Biochemist: The target is a WYL domain-containing protein from Bacillales, possibly just one domain of it: MNGLLKRSLESGEILEMIYLSNKNQLSQRKIKVVDISSNTFRAYCFTRRQPRIFRISNVLSIGPERKKFWEGAAG

The starting binder is a nanobody, numbered sequentially rather than by an antibody scheme: QLQLVESGGGLVQAGGSLRLSCTASGSAYEMGWFRQGPGKEREFVAVIIVGSGKAYYVDSVKGRFTISRDNAKNTLYLQMNSLKSEDTAVYYCAAARDSDTDFDYWGKGTRVTVSS

Structure prediction before any mutation:
């Protein structure tokens, strides 16, 4: 996980994340990491169009943004 | 229910300055300014963590805009310097009550027009 966060911070790579908030609200988010701390990170969330602070322990899954296999003609 | 009231918008020449204010009726974990320009989607401008005062800005306003708070008055400010025509927008105050919840509380907005 930290390797993915650092890559996003350094390169601007967009990640897809499943996050469970402290209020037990599940969400799927496209994010770009802007700062990393020991237990949290700040990211711009493209899904909600706002920057937020996320707890690393509350991330259920995270990975690179999945690209379409199809060419633009399917689009 | 947290209520947010903006003020300070107006017409200003490019290169000029303007200060926006937002008074909150209750507490928040993080507050911020967003804006919506003509024909554009709303975008974040600046956010600040209420407790620590740590701020984060969109790149296009860094060095020109300063977000701040007066904790005694429960008032958020946006000092806007070196204004450009692309800063023309309705500016919204926003708040998030908890660390990892969305910004769910919004003011009605205050209009800023920057003339060339």
């Amino acid at each position: 996980m930290n390797g993915l966060l650092k890559r996003s911070l350094e390169s601007g790579e967009i990640l897809e994340m499943i996050y469970l908030s402290n209020k037990n609200q599940l969400s799927q988010r496209k994010i770009k990491v802007v700062d990393i701390s020991s237990n949290t990170f700040r990211a711009y969330c493209f899904t909600r169009r706002q920057p937020r602070i996320f707890r690393i322990s509350n991330v259920l899954s995270i990975g690179p943004e999945r690209k379409k296999f199809w060419e633009g003609a399917a689009g | 229910q947290l209520q947010l009231v903006e003020s300070g918008g107006g017409l200003v020449q490019a290169g000029g300055s303007l200060r926006l204010s937002c008074t909150a009726s209750g507490s928040a974990y993080e507050m911020g300014w967003f804006r919506q320009g003509p024909g554009k989607e709303r975008e974040f401008v600046a956010v600040i963590i209420v407790g620590s005062g740590k701020a984060y800005y969109v790149d296009s306003v860094k060095g020109r805009f300063t977000i701040s708070r007066d904790n005694a008055k429960n008032t958020l400010y946006l000092q806007m310097n070196s204004l450009k025509s692309e800063d023309t927008a309705v500016y919204y105050c926003a708040a998030a009550r908890d660390s990892d919840t969305d910004f769910d509380y919004w003011g009605k907005g205050t209009r800023v027009t920057v003339s060339s």

Where do they meet?

Structural biologist: Every structure and outcome here is computed from models of the interface, not measured. The site centres on target R48 to I53, mostly a strand, and is rich in arginine. Binder residues 98 to 103 make backbone hydrogen bonds there, acidic side chains pair with the arginines, and binder F44, V47 and Y56 cover target P51.

Biochemist: Binder I49 rests against target I53. Is I49->W a good or bad idea for binding?

Structural biologist: A bad idea; predicted binding drops sharply. No reliable pose emerges, so I can only infer that tryptophan is too bulky here.

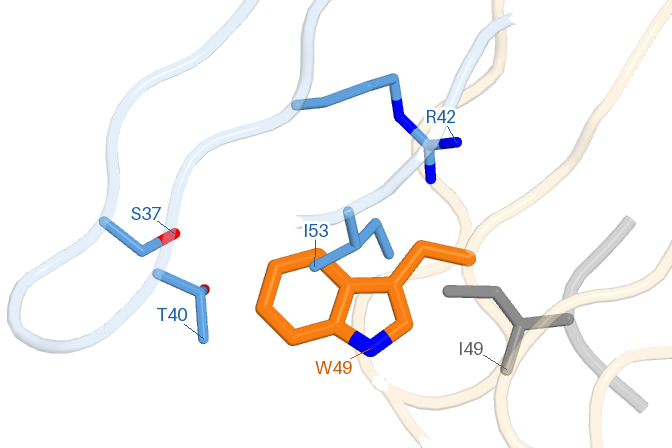
I49->W beside target S37, T40, R42 and I53, with the old side chain gray, the new one orange and target residues blue. Each close-up shows one of several predicted models, with close polar atoms joined by dashes; the discussion ignores those that don't recur across predictions.

Biochemist: Binder K54 forms a salt bridge with target D35. Does K54->F hold the target more tightly?

Structural biologist: Seemingly not; its modelled grip loosens, and its placement is uncertain. Phenylalanine cannot pair with aspartate, which probably contributes.

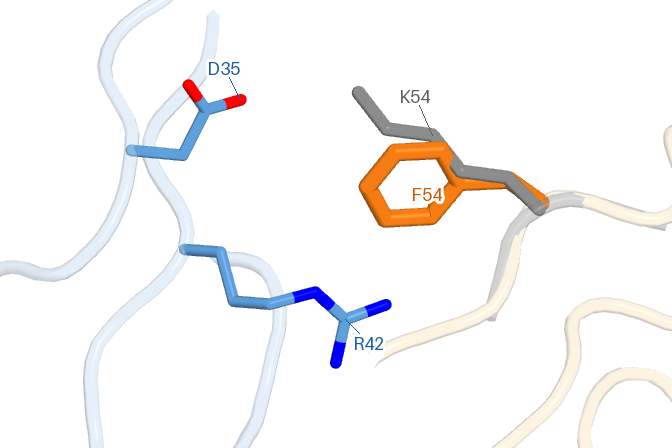
K54->F with target D35 and R42.

Biochemist: Binder Y29 grazes target I53, and binder I49 leans on it. Binder D98 pairs with target K23 and makes a backbone hydrogen bond to target R52. Summarise the consequence of Y29->T/I49->E/D98->L.

Structural biologist: Reduced predicted binding. T29 has no lasting contact, while E49 touches target I53 and pairs with target R42. L98 keeps the backbone bond and lies against target K23, which now pairs with binder D104. These plausible contacts don't explain the loss.

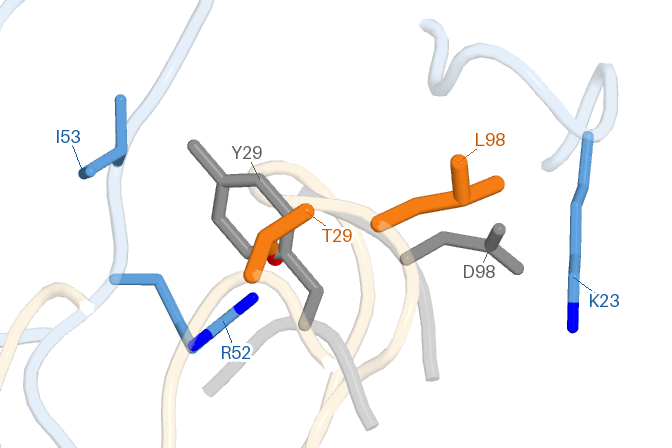
D98->L and Y29->T with target K23, R52 and I53.

Biochemist: Binder E30 forms salt bridges with target R42 and R52, binder A55 has no stable partner, and binder T101 has a backbone hydrogen bond to target R52. What does E30->M/A55->T/T101->S do to the interaction?

Structural biologist: It is predicted to loosen it greatly, leaving no dependable pose. Losing the salt bridges may matter, but this step cannot separate the three substitutions.

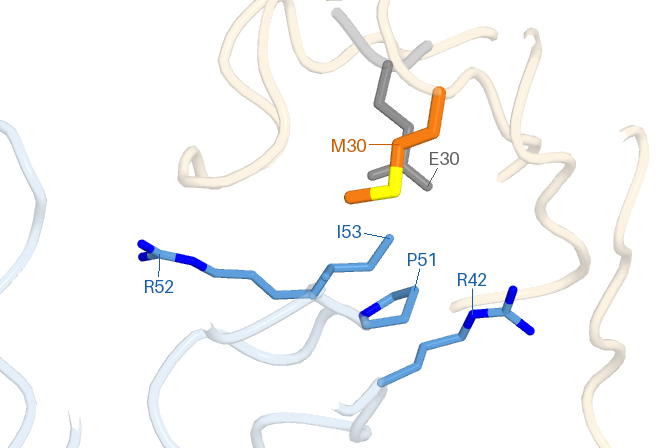
E30->M with target R42, P51, R52 and I53.

Biochemist: Binder D102 bridges target R29 and R48 and lies against the latter. Would D102->E be preferred over the current lead?

Structural biologist: No, the lead, still the starting design, is expected to bind better. E102 keeps both salt bridges but loses the packing, and binder E41 stops nestling against target R49. The extra length may disturb the fit.

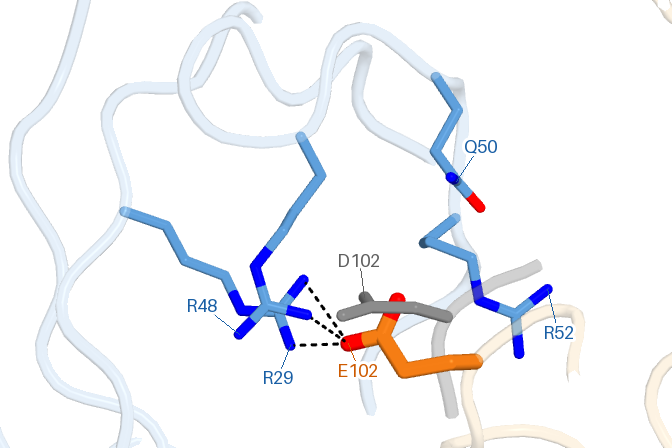
D102->E with target R29, R48, Q50 and R52.

Biochemist: Binder F103 sits against target Q50 and R52, with a backbone hydrogen bond to the former. How would you describe the impact of F103->S?

Structural biologist: Strongly negative in the predictions, with no trustworthy pose. Serine is probably too small and polar to replace the ring's packing surface.

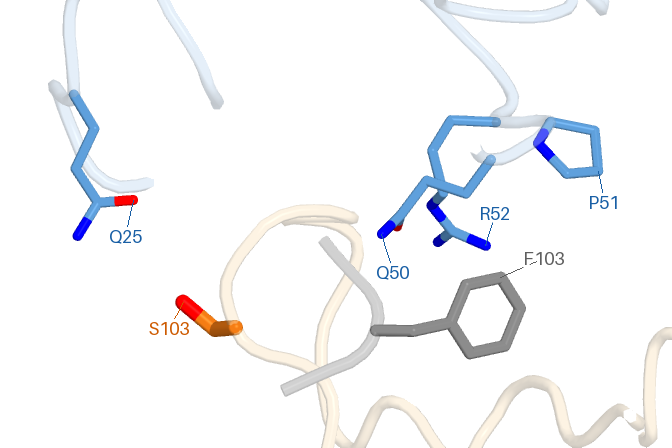
F103->S, overlaid on the earlier design's pose, with target Q25, Q50, P51 and R52.

Biochemist: Binder Y29 brushes target I53, binder K54 pairs with target D35, and binder D102 with target R29 and R48. Y29->F/K54->S/D102->E: good idea or bad?

Structural biologist: Bad; computed affinity falls. F29 settles onto target I53, S54 trades its salt bridge for a backbone hydrogen bond to target R42, and E102 keeps its partners. D102->E is unfavourable alone and may contribute here.

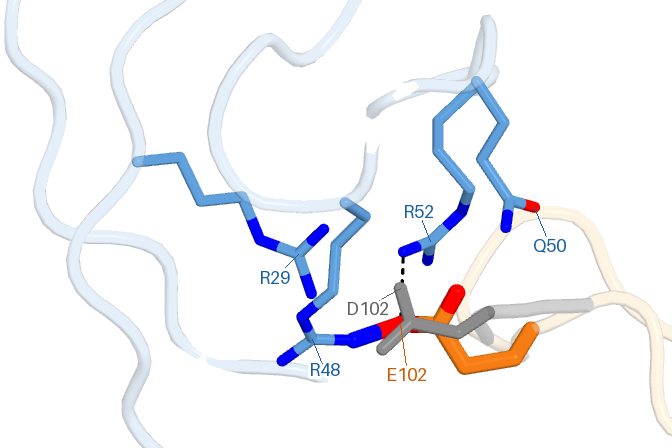
D102->E in the triple variant, with target R29, R48, Q50 and R52.

Biochemist: Binder E30 bridges target R42 and R52, binder T101 bonds to target R52, and binder F103 covers target Q50 and R52. Does E30->A/T101->S/F103->L hold on more tightly?

Structural biologist: Seemingly not; its predicted grip is far weaker and its pose unresolved. Removing a charge and a ring together may cost too much contact.

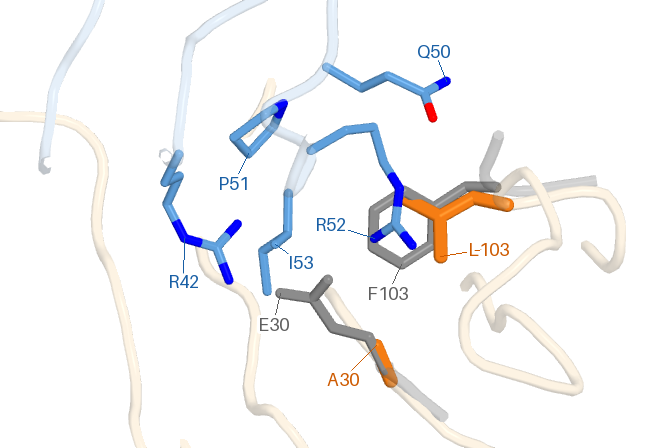
F103->L and E30->A, overlaid on the earlier design's pose, with target R42, Q50, P51, R52 and I53.

Biochemist: Back to binder D102 and its bridges to target R29 and R48. Sum up D102->S.

Structural biologist: Reduced binding in the model, without a settled pose. Serine is short but neutral, so the missing charge is a likely cause.

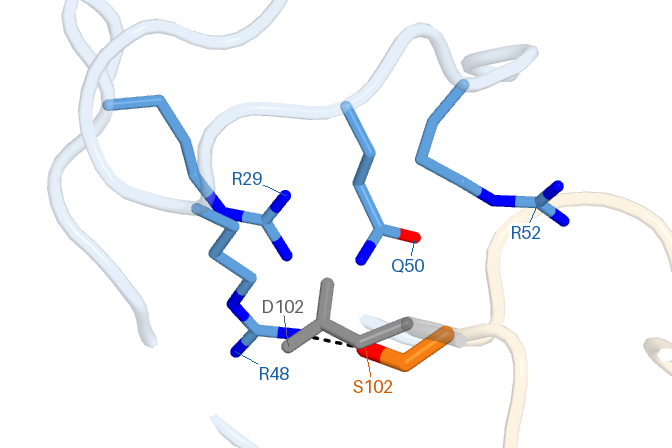
D102->S with target R29, R48, Q50 and R52.

Biochemist: What does D102->Q do, replacing the same binder aspartate beside those two target arginines?

Structural biologist: It greatly loosens the predicted interaction, and no convincing pose remains. Glutamine is both longer and neutral. Taken with glutamate and serine, that suggests both length and charge matter.

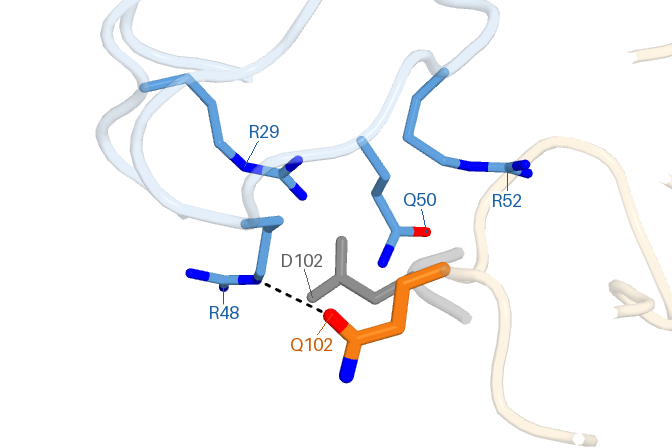
D102->Q with target R29, R48, Q50 and R52.

Biochemist: Binder F103 lies over target Q50 and R52 and has that backbone bond. Would F103->P be preferred over the current lead?

Structural biologist: No, the lead is predicted to bind far better. The variant cannot be placed reliably. Proline lacks both the aromatic ring and a backbone NH, and either loss could hurt.

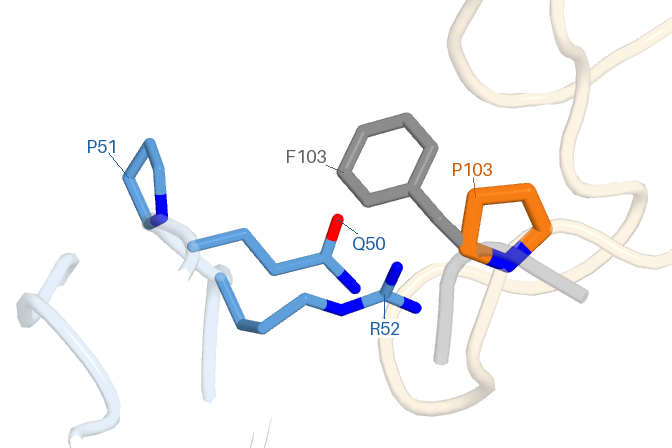
F103->P with target Q50, P51 and R52.

Biochemist: Binder E30 pairs with target R42 and R52. What is the impact of E30->Q?

Structural biologist: Negative, going by the prediction. Q30 only skims target I53. Binder D98, S99 and T101 lose their backbone bonds to target R52, while binder D100 picks up target R52 and R55. Removing the charge with little packing in exchange seems to shift the loop.

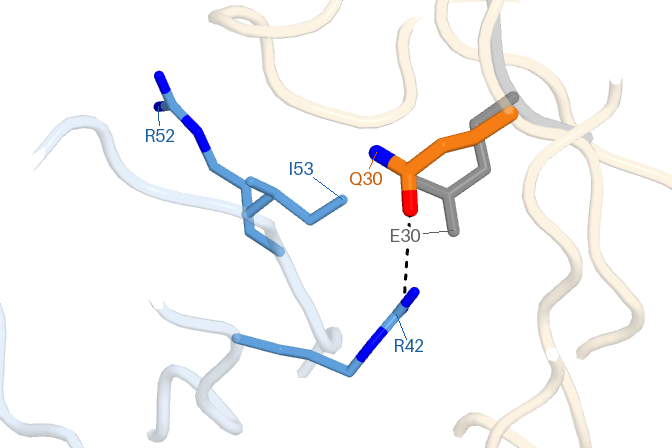
E30->Q with target R42, R52 and I53.

Biochemist: And E30->D, shortening the binder acid that bridges those same arginines: good idea or bad?

Structural biologist: Bad; predicted binding falls steeply, with no clear pose. Charge alone seems insufficient, perhaps because aspartate cannot reach as far.

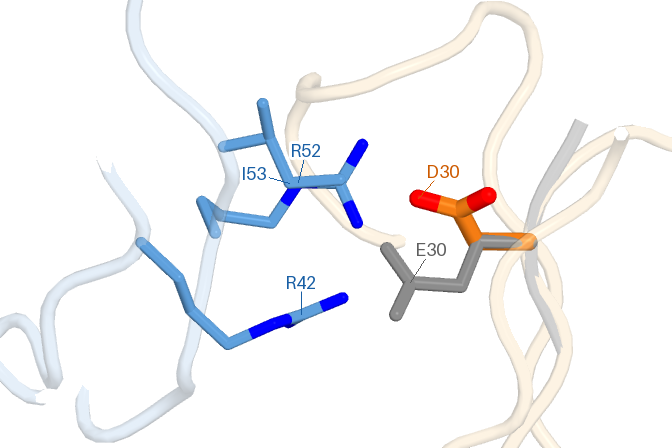
E30->D, overlaid on the earlier design's pose, with target R42, R52 and I53.

Biochemist: Binder S99 makes a backbone hydrogen bond to target R52. Does S99->I grip more tightly?

Structural biologist: Seemingly yes, as modelled, and it becomes the current lead. I99 gives up that bond but rests on target I53 and R55. Its branched hydrocarbon probably suits the target's isoleucine and the nonpolar stem of the arginine.

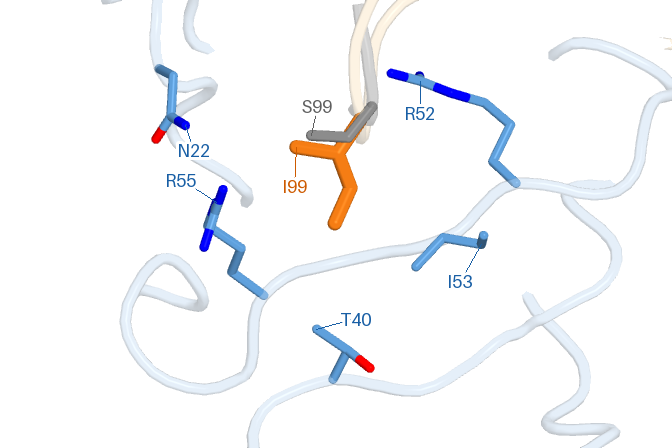
S99->I with target N22, T40, R52, I53 and R55.

Biochemist: In this lead, binder E30 pairs with target R42, binder I49 touches target I53, and binder S52 has no regular partner. Summarise E30->M/I49->Y/S52->D.

Structural biologist: Enhanced predicted binding, so all three join the current lead. M30 lies across target P51, R52 and I53, and Y49 against target R42 and I53. D52 pairs with target R42, though it sits near the like charge of target D35.

Elsewhere, binder D100 gains a salt bridge to target R52 and binder F103 reaches target P51, while binder Y29, E41 and Y56 lose some packing. D52 may take over the acid's job, freeing position 30 to be nonpolar. That could explain why methionine fares differently here, but no substitution can be credited alone.

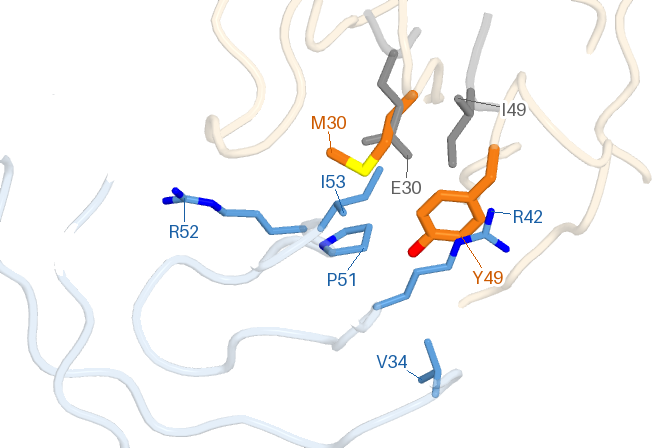
E30->M and I49->Y with target V34, R42, P51, R52 and I53.

Biochemist: Binder T101 now only grazes target R52. Say what T101->S does.

Structural biologist: Nothing notable; the predicted interaction holds, and the lead keeps threonine. Serine makes the same faint contact, so the methyl group probably adds little.

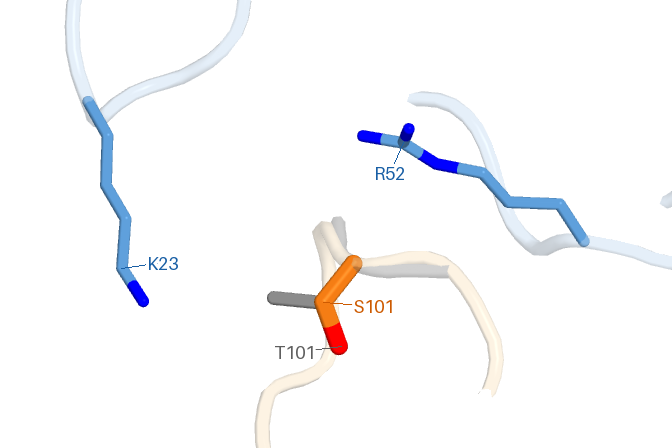
T101->S with target K23 and R52.

Biochemist: Binder Y29 just brushes target I53. Would Y29->V be preferred over the current lead?

Structural biologist: Yes, it is predicted to bind better and is carried forward. V29 also hardly meets target I53, so the benefit looks indirect. Binder D100 gains a backbone-to-backbone hydrogen bond with target I53 while losing a bond to target N58. Binder Y56 bonds to target K32, and binder I99 regains packing against target R55. The smaller side chain may let neighbouring loops settle.

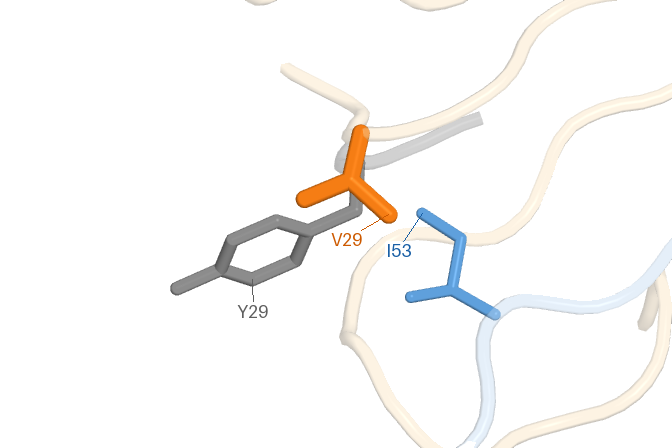
Y29->V with target I53.

Biochemist: Binder Y49 covers target R42 and I53, and binder I99 target I53 and R55. Binder F103 covers target Q50 and P51, keeping its backbone bond. How would you describe Y49->L/I99->T/F103->L?

Structural biologist: Strongly negative for predicted binding, with no credible pose. Shrinking three packing residues probably strips too much surface, though their shares are unknown. The lead stays.

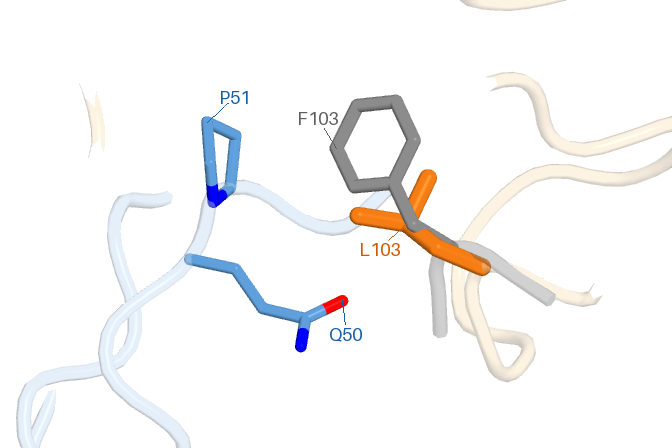
F103->L, overlaid on the earlier design's pose, with target Q50 and P51.

Biochemist: Which design comes out best overall?

Structural biologist: The one carrying Y29->V/E30->M/I49->Y/S52->D/S99->I, which has a confidently modelled interface and far better predicted binding than the start: QLQLVESGGGLVQAGGSLRLSCTASGSAVMMGWFRQGPGKEREFVAVIYVGDGKAYYVDSVKGRFTISRDNAKNTLYLQMNSLKSEDTAVYYCAAARDIDTDFDYWGKGTRVTVSS

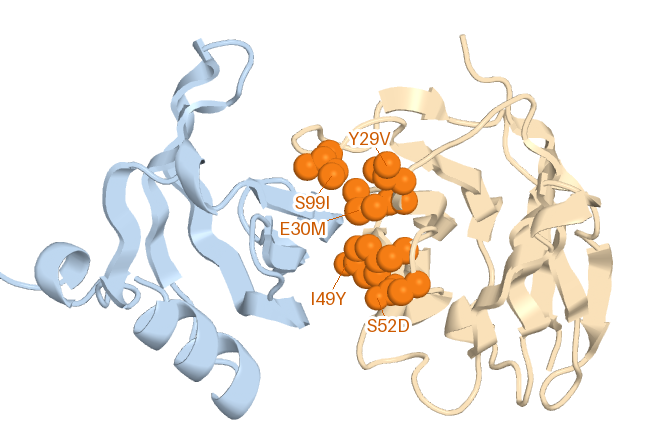
The final complex, with the target pale blue, the binder pale orange and side chains that differ from the start as orange spheres.

Biochemist: What does this target want from a binder?

Structural biologist: The predictions favour nonpolar cover along target Q50 to I53, with acids placed at the surrounding arginines. Binder M30, Y49, I99 and F103 supply that cover alongside F34, F44 and V47, and valine beats tyrosine at binder position 29.

For polar contacts, they favour binder D102 against target R29, R48 and R52, and binder K54 against target D35. Binder D100 hydrogen-bonds to target Y19 and the backbone of target N22 and I53. Every lead also offers target R42 an acid, from binder position 30 or 52.

They disfavour lengthening or neutralising binder D102, removing the aromatic ring at binder 103, putting tryptophan at binder 49, and changing binder E30 without giving target R42 another partner.